# Shaping a nanobody against a carboxypeptidase regulatory-like domain

The binder covers a surface of strands and adjoining loops, where hydrophobic side chains lie among charged ones. This surface belongs to a carboxypeptidase regulatory-like domain-containing protein from Planctomycetota, possibly shown here as a single domain.

Target: MPSRTAIVLMAAMVAIGCGSDAPTHPVKGRVTLDGAPLENGSIRFSPTGEASPAGGEIKNGEYSLMAPPGESKVEITSTKVIGQRKAYNTPDSPMVDITKEVVPEKYNARSTLKIEVKAGSNSKDFELSTK

Starting nanobody: QVQLVESGGGLVQPGGSLRLSCAASGFTIGVGVAGWFRQDPGKEREFVAALFSSDGTTAYADSVKGRFTISRDNAKNTLYLQMNNPKPEDTAVYYCARPSDYDDDSFDGVDAYWGQGTQVTVSS

Co-folded model of the target and the binder:
């Protein structure tokens, strides 16, 4: 008649693990299009695992964001102002800038750009081409 | 029958990324203008972004430039709003819309077909 009392300590281990570390790491770099700095734009890291995506702005050809570790797909967009129009067909409509995407689909909608984010600081440049 | 169905809303943190989808039926999303609007409780809907099919150009509210990207997938008849690096002030119900006239390339105020909306909440 062996009496076995198993005390499960998993809750204590989970509590310790949940409170200790941030799940993201800094990534920074430069972005160029046809050799020139991409002055304004948007960048997204989409992890191949289950971590949440990260997003950042590109300003003066530079970006900085906090991303989960591991492999991510990278998507880059940038728009150029080409004119203005009324937002609405009404007399008091605000004017809005009309823009055009200047980054080819192979770097956003159809992107194959990748990064491996490691613990600690990361640096990755993206040299994009319209060709 | 024209129908617009938004999805992809939820809770997101600053520095994160969230993509909204708008599935269209009863019309082709690649004809005329389609766009995204948002609304805080008790306030008027405000313009966020538009995609003009006549020339493939886009427009954005100043508050979202460089962070949000509008796009479409004609094969799926779906409009997207990619929300990168959202901020707490982006918290709202997001609606996709098109003008009541099928191939109109401008909105006539609120005379449009609207979806039901999807809530986006950006943590502070």
């Amino acid at each position: 008649m062996p009496s076995r009392t198993a005390i499960v300590l998993m809750a204590a281990m989970v509590a310790i693990g949940c409170g200790s570390d941030a799940p993201t790491h800094p990534v920074k770099g430069r972005v160029t299009l046809d050799g020139a700095p991409l002055e304004n734009g948007s960048i997204r890291f989409s992890p191949t695992g289950e971590a949440s995506p990260a997003g950042g702005e590109i300003k003066n050809g530079e970006y900085s964001l906090m991303a989960p570790p591991g492999e991510s797909k990278v998507e880059i967009t940038s728009t150029k102002v080409i004119g203005q129009r009324k937002a609405y067909n009404t007399p008091d409509s605000p004017m809005v800038d009309i823009t055009k995407e200047v980054v080819p689909e192979k770097y956003n909608a159809r992107s194959t750009l990748k990064i491996e984010v490691k613990a600690g600081s990361n640096s990755k440049d993206f040299e994009l081409s319209t060709k | 029958q024209v129908q617009l169905v938004e999805s992809g809303g939820g809770l997101v943190q600053p520095g994160g990324s969230l993509r909204l989808s708008c599935a269209a039926s009863g019309f082709t999303i690649g004809v005329g203008v389609a766009g995204w609007f948002r609304q805080d409780p008790g306030k008027e809907r405000e313009f966020v972004a538009a995609l003009f099919s006549s020339d493939g150009t886009t427009a954005y509210a100043d508050s979202v430039k460089g962070r949000f990207t509008i796009s479409r997938d004609n094969a799926k008849n779906t409009l997207y709003l990619q929300m990168n690096n959202p901020k707490p002030e982006d918290t709202a119900v997001y609606y996709c819309a098109r003008p009541s006239d099928y191939d109109d390339d401008s909105f006539d105020g609120v005379d449009a077909y609207w979806g039901q909306g999807t809530q986006v909440t950006v943590s502070s």

All structures and effects on binding described here come from a prediction model, with none measured in a laboratory. Numbering runs sequentially along each chain and follows no antibody scheme.

At the start, the binder's framework lies against target R44, P53 and G55. CDR2 runs along the target strand from V96 to K100, and CDR3 meets target R85 and N89. Each design makes substitutions in the baseline, the best binder so far.

## CDR2 and the strand around target T99

Problem 1. What does T58→M in CDR2 do?

Solution. The design is more likely to bind, by the model, and becomes the baseline. Threonine's side-chain hydrogen bonds to target T99 go, but the backbone bonds remain, and methionine rests against target K100 and E101. Its longer reach may outweigh the polar contacts lost.

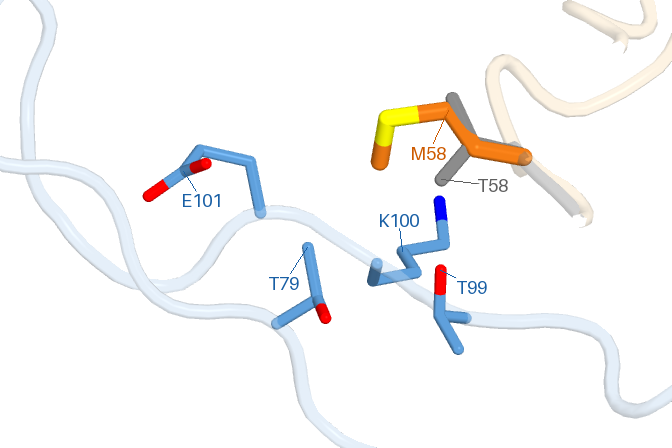
T58→M beside target T99, K100 and E101, with the old side chain gray, the new one orange and target residues blue. Throughout, dashed lines are the polar contacts of just the one model drawn; the text goes by what most predictions agree on, which may be fewer bonds.

Problem 2. How does M58→V fare with S106→N and D108→F in CDR3?

Solution. By the model, binding is far less likely, so the baseline stays. Binder M58 lies along target K100 and E101 in the baseline, S106 hydrogen-bonds to target R85, and D108 has no consistent partner. The new design cannot be placed reliably, and no single substitution can be blamed.

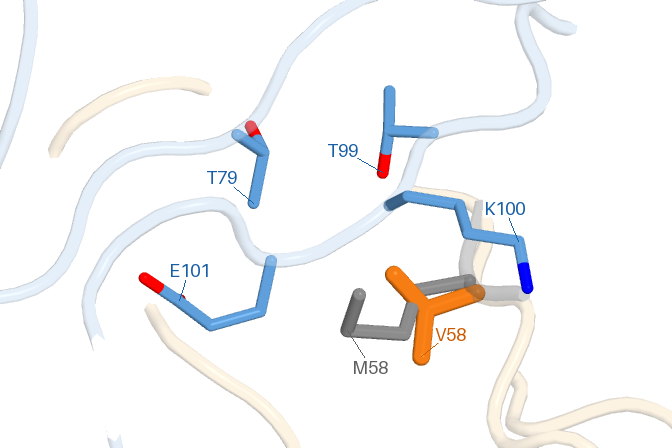
M58→V, overlaid on the baseline pose, near target T99, K100 and E101.

Problem 3. What follows from F52→E in CDR2?

Solution. The model makes this design less likely to bind, and it is dropped. Phenylalanine sits against target R85 and I98, whereas glutamate finds no lasting contact. Although an acid could pair with arginine, this spot seems to prefer a broad nonpolar surface.

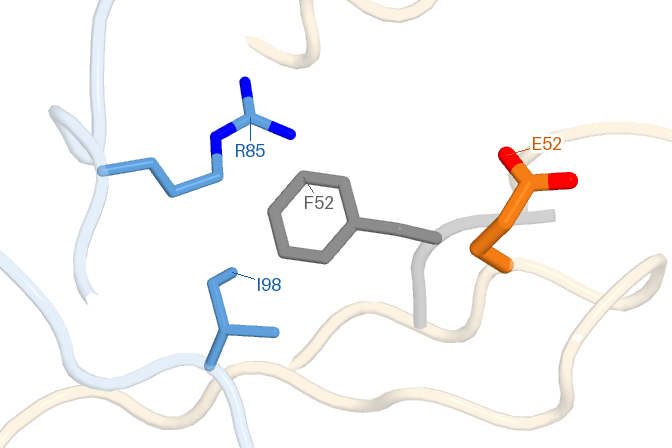
F52→E beside target R85 and I98.

Problem 4. What happens with D55→E in CDR2 and V110→D in CDR3?

Solution. Binding becomes more likely, by the model, and both substitutions are carried forward. The backbone of binder D55 hydrogen-bonds to target K100, which E55 only grazes. Position 110 has no regular contact either way, and binder D105 loses its salt bridge to target R85. These contacts do not explain the gain.

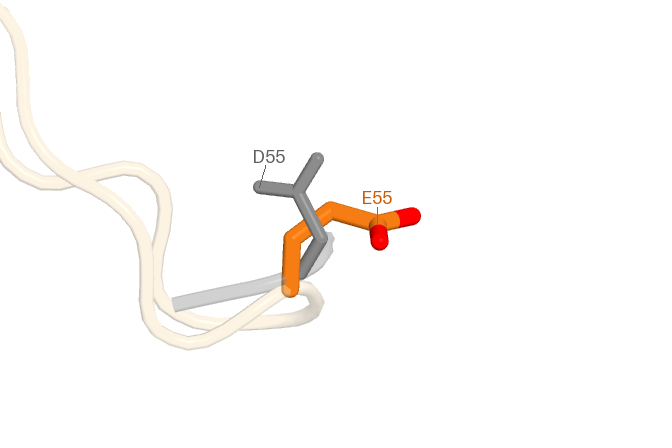
D55→E, with no target residue near enough to draw.

## CDR2 and CDR3 around target R85 and I98

Problem 5. What comes of combining F52→Y and M58→L in CDR2 with F107→Y in CDR3?

Solution. The combination is far less likely to bind, by the model, and is set aside. In the baseline, binder F52 contacts target R85 and I98, M58 lies along the target strand, and F107 brushes target R85, A87 and Y88. With no dependable placement afterward, the cause is unclear.

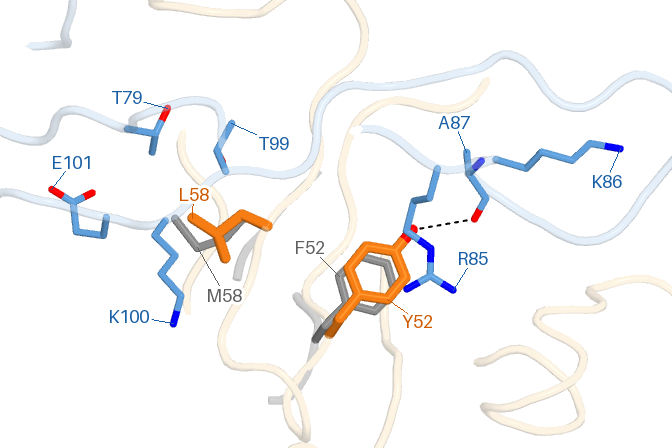
M58→L and F52→Y near target R85, T99, K100 and E101.

Problem 6. What does F107→Y do alone?

Solution. It leaves the design far less likely to bind, by the model, so F107 stays. Of phenylalanine's light contacts, tyrosine keeps only target A87. Binder D105 also trades its backbone hydrogen bond to target R85 for a salt bridge. The added hydroxyl may change how CDR3 settles, though these contacts hardly explain so large a loss.

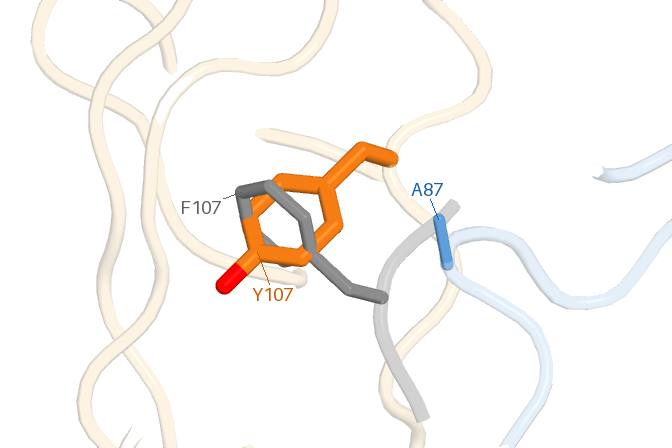
F107→Y beside target A87, with the old binder overlaid on the new pose.

Problem 7. How does F52→M in CDR2 fare with D105→Q in CDR3?

Solution. The model finds binding far less likely, and neither is kept. Methionine still touches target R85 and I98, and glutamine retains the backbone hydrogen bond to R85. Binder D62 now sits near the like-charged target D97, but the largely preserved contacts offer no clear cause.

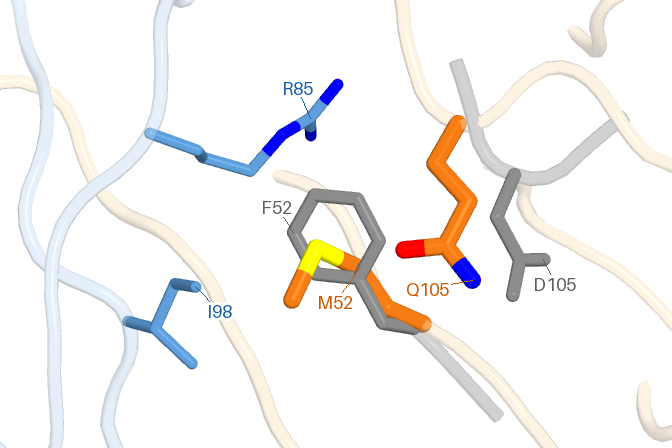
F52→M and D105→Q beside target R85 and I98.

Problem 8. What is the effect of M58→L by itself?

Solution. This design is far less likely to bind, by the model, and M58 remains. Leucine preserves the backbone bonds to target T99 but loses the packing against K100 and E101, while binder D62 again approaches target D97. Hydrophobicity alone seems insufficient, and methionine's flexible, unbranched shape probably matters.

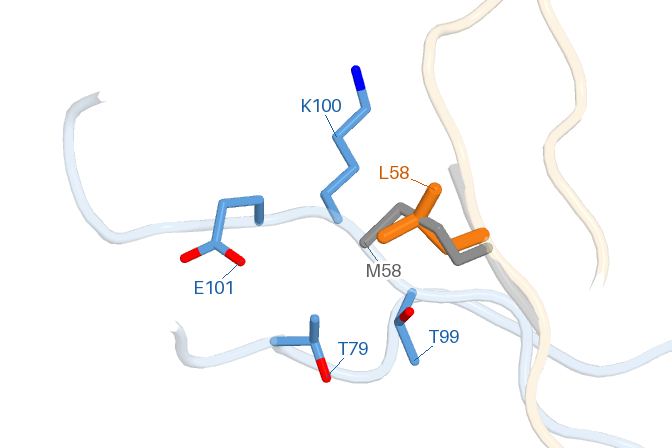
M58→L beside target T99, K100 and E101.

Problem 9. What about M58→F together with D108→N in CDR3?

Solution. By the model, the pair makes binding far less likely, and the baseline holds. Beforehand, binder M58 fits against target K100 and E101, and D108 skims target N89. Afterward, the binder's position is uncertain. A rigid ring may fit poorly at 58, but its effect is not isolated.

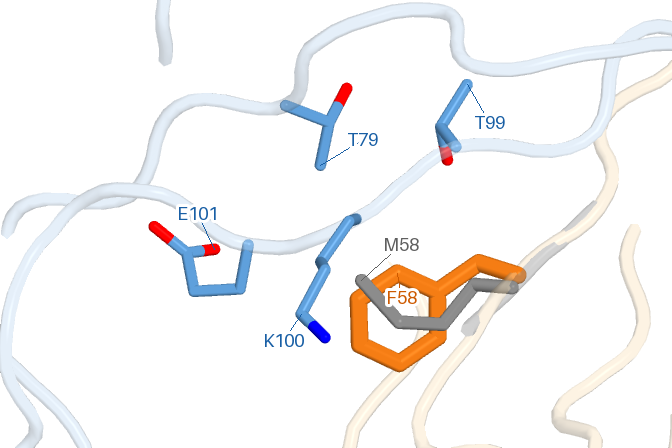
M58→F near target T99, K100 and E101.

Problem 10. What do T57→I in CDR2 and F107→H in CDR3 do?

Solution. They give a design far less likely to bind, by the model, and are discarded. Binder T57 leans on target I98 in the baseline, and F107 lightly meets target R85, A87 and Y88. No trustworthy complex emerges, so added bulk at 57 and a more polar ring at 107 both remain possible causes.

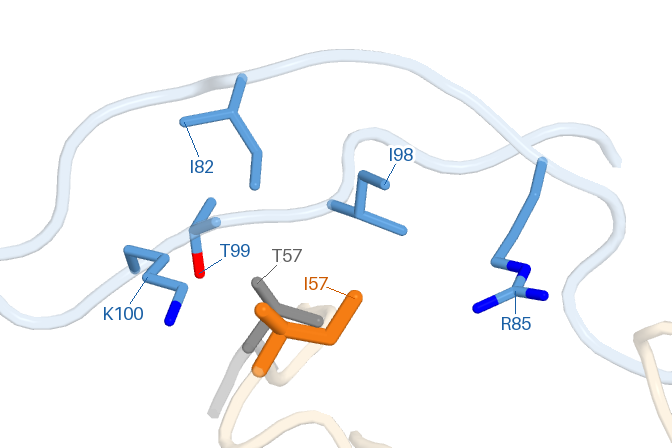
T57→I near target I82, R85 and I98.

## The loop at target Y88 and N89, and nearby charges

Problem 11. How does the design respond to D105→E and F107→N in CDR3?

Solution. It becomes far less likely to bind, by the model, leaving the baseline unchanged. Position 105 loses its backbone bond to target R85, and position 107 loses its faint contacts. Binder E55 now pairs with target R85 and binder Y102 touches target K86, suggesting a rearrangement that fails to compensate.

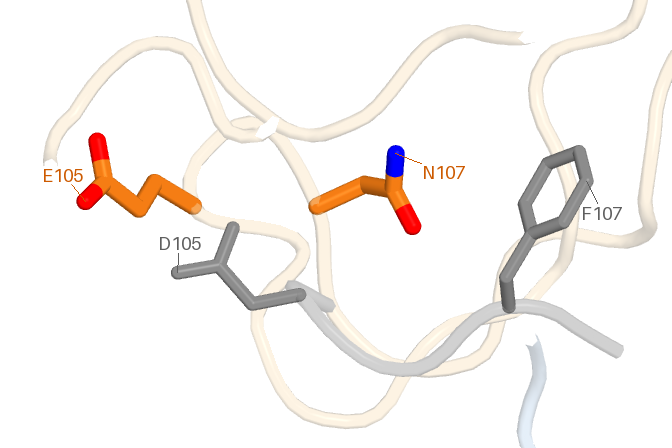
F107→N and D105→E, with the old binder overlaid on the new pose and no target residue near enough to draw.

Problem 12. What results from G56→D in CDR2 with D104→S and S106→D in CDR3?

Solution. The model rates this design more likely to bind, and all three enter the baseline. Where S106 only brushes target R85 and N89, D106 forms a salt bridge with R85 and nestles against N89. Position 56 stays marginal near target K100, and 104 has no stable partner. Binder M58 shifts its packing from target E101 to T99, and F52 leaves target I98. The salt bridge plausibly helps, but it is not tested alone.

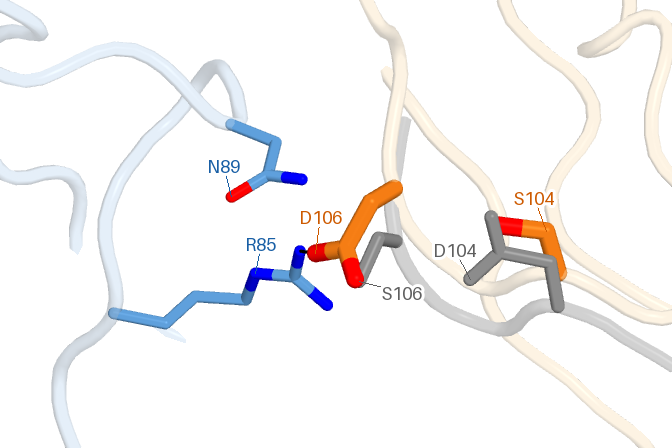
S106→D and D104→S with target R85 and N89.

Problem 13. What results from D56→N in CDR2 with D105→L and D106→K in CDR3?

Solution. Binding is about as likely as before, by the model, so the baseline stays. Lysine at 106 gives up the salt bridge and lies against target Y88. Position 105 exchanges its backbone bond to target R85 for one with A87, and leucine contacts target A87 and V96. Binder N56 remains peripheral, and F107 loses its backbone bond to target N89. New packing may offset the lost polar contacts.

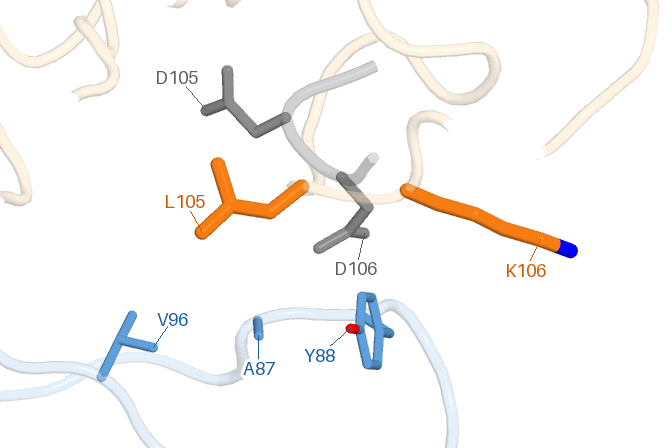
D105→L and D106→K near target A87, Y88 and V96, with the old binder overlaid on the new pose.

Problem 14. What does the charge reversal E55→R in CDR2 do?

Solution. The design is far less likely to bind, by the model, and E55 is retained. The backbone hydrogen bond that E55 makes to target K100 in this baseline fades to a glancing contact. Repulsion from the positive target residues K100 and R85 is a reasonable explanation.

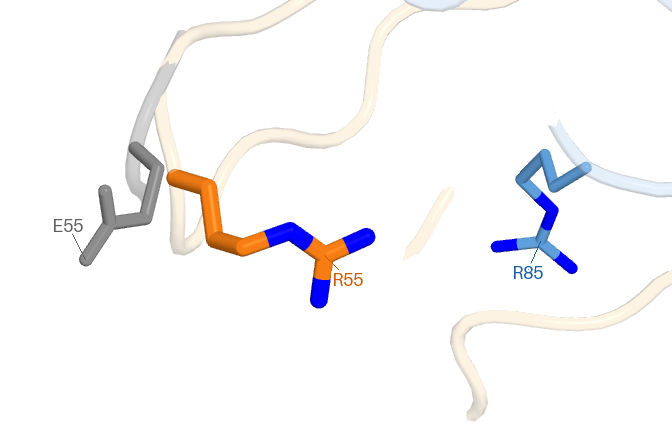
E55→R near target R85.

Problem 15. How does D108→V in CDR3 fare?

Solution. The model leaves the likelihood of binding essentially unchanged, and D108 stays. Aspartate hydrogen-bonds to target N89, which valine scarcely reaches. That bond appears dispensable, though binder F52 regains contact with target I98 and may compensate.

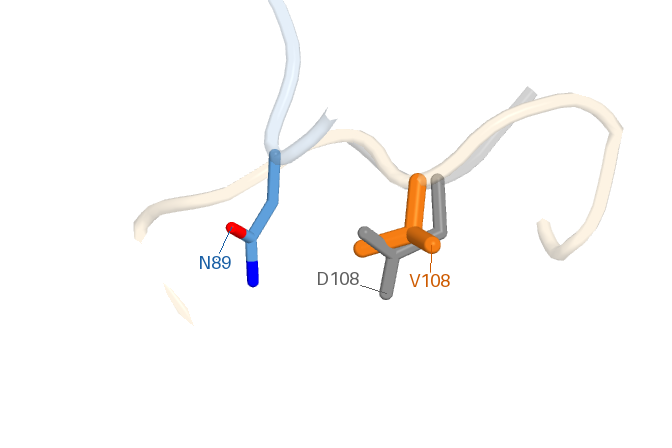
D108→V beside target N89.

Problem 16. What does F107→Y do in the current baseline?

Solution. Binding is less likely, by the model, so phenylalanine is kept. Both rings lie against target Y88, and both residues form a backbone hydrogen bond with target N89. The contacts do not explain the loss, although the hydroxyl may be awkward to accommodate.

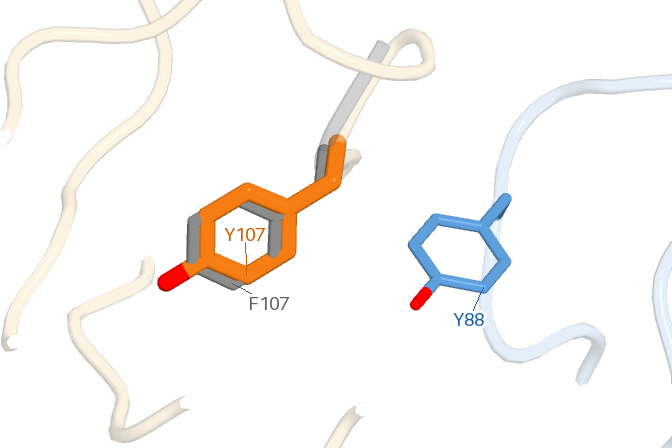
F107→Y beside target Y88.

## The whole interface

Design 12 is the best overall, carrying D55→E, G56→D, T58→M, D104→S, S106→D and V110→D. By the model, it is far more likely to bind than the starting nanobody, and its interface is predicted with confidence.

Best design: QVQLVESGGGLVQPGGSLRLSCAASGFTIGVGVAGWFRQDPGKEREFVAALFSSEDTMAYADSVKGRFTISRDNAKNTLYLQMNNPKPEDTAVYYCARPSDYDSDDFDGDDAYWGQGTQVTVSS

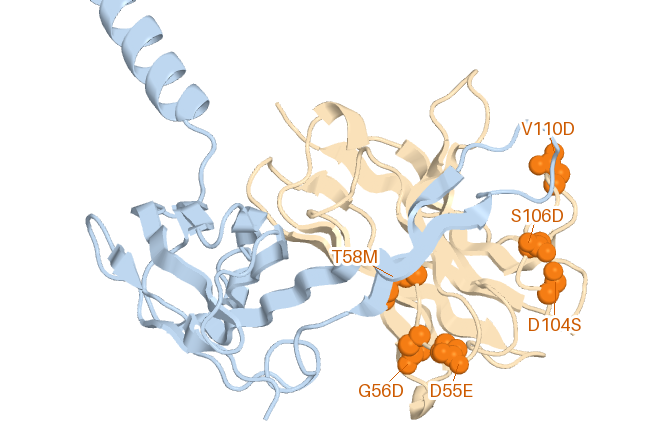
The whole complex, with the target pale blue, the binder pale orange and side chains that differ from the start as orange spheres.

The predictions favor a CDR2 that pairs its backbone with target T99, with methionine at binder position 58 rather than threonine or leucine. They favor phenylalanine at 52 against target R85, and at 107 against target Y88. Near target R85 and K100, acidic side chains at binder positions 55 and 106 fit well, although both arrive with other substitutions, and a design containing L105 and K106 does about as well. Position 108 accepts aspartate or valine.

Binder framework contacts also carry the interface, including G15 and G16 with target G55, S17 with target R44 and P53, and K65 with target D97, but their preferences are untested. The clearest things to avoid, by the predictions, are glutamate at 52, arginine at 55, leucine at 58 and tyrosine at 107.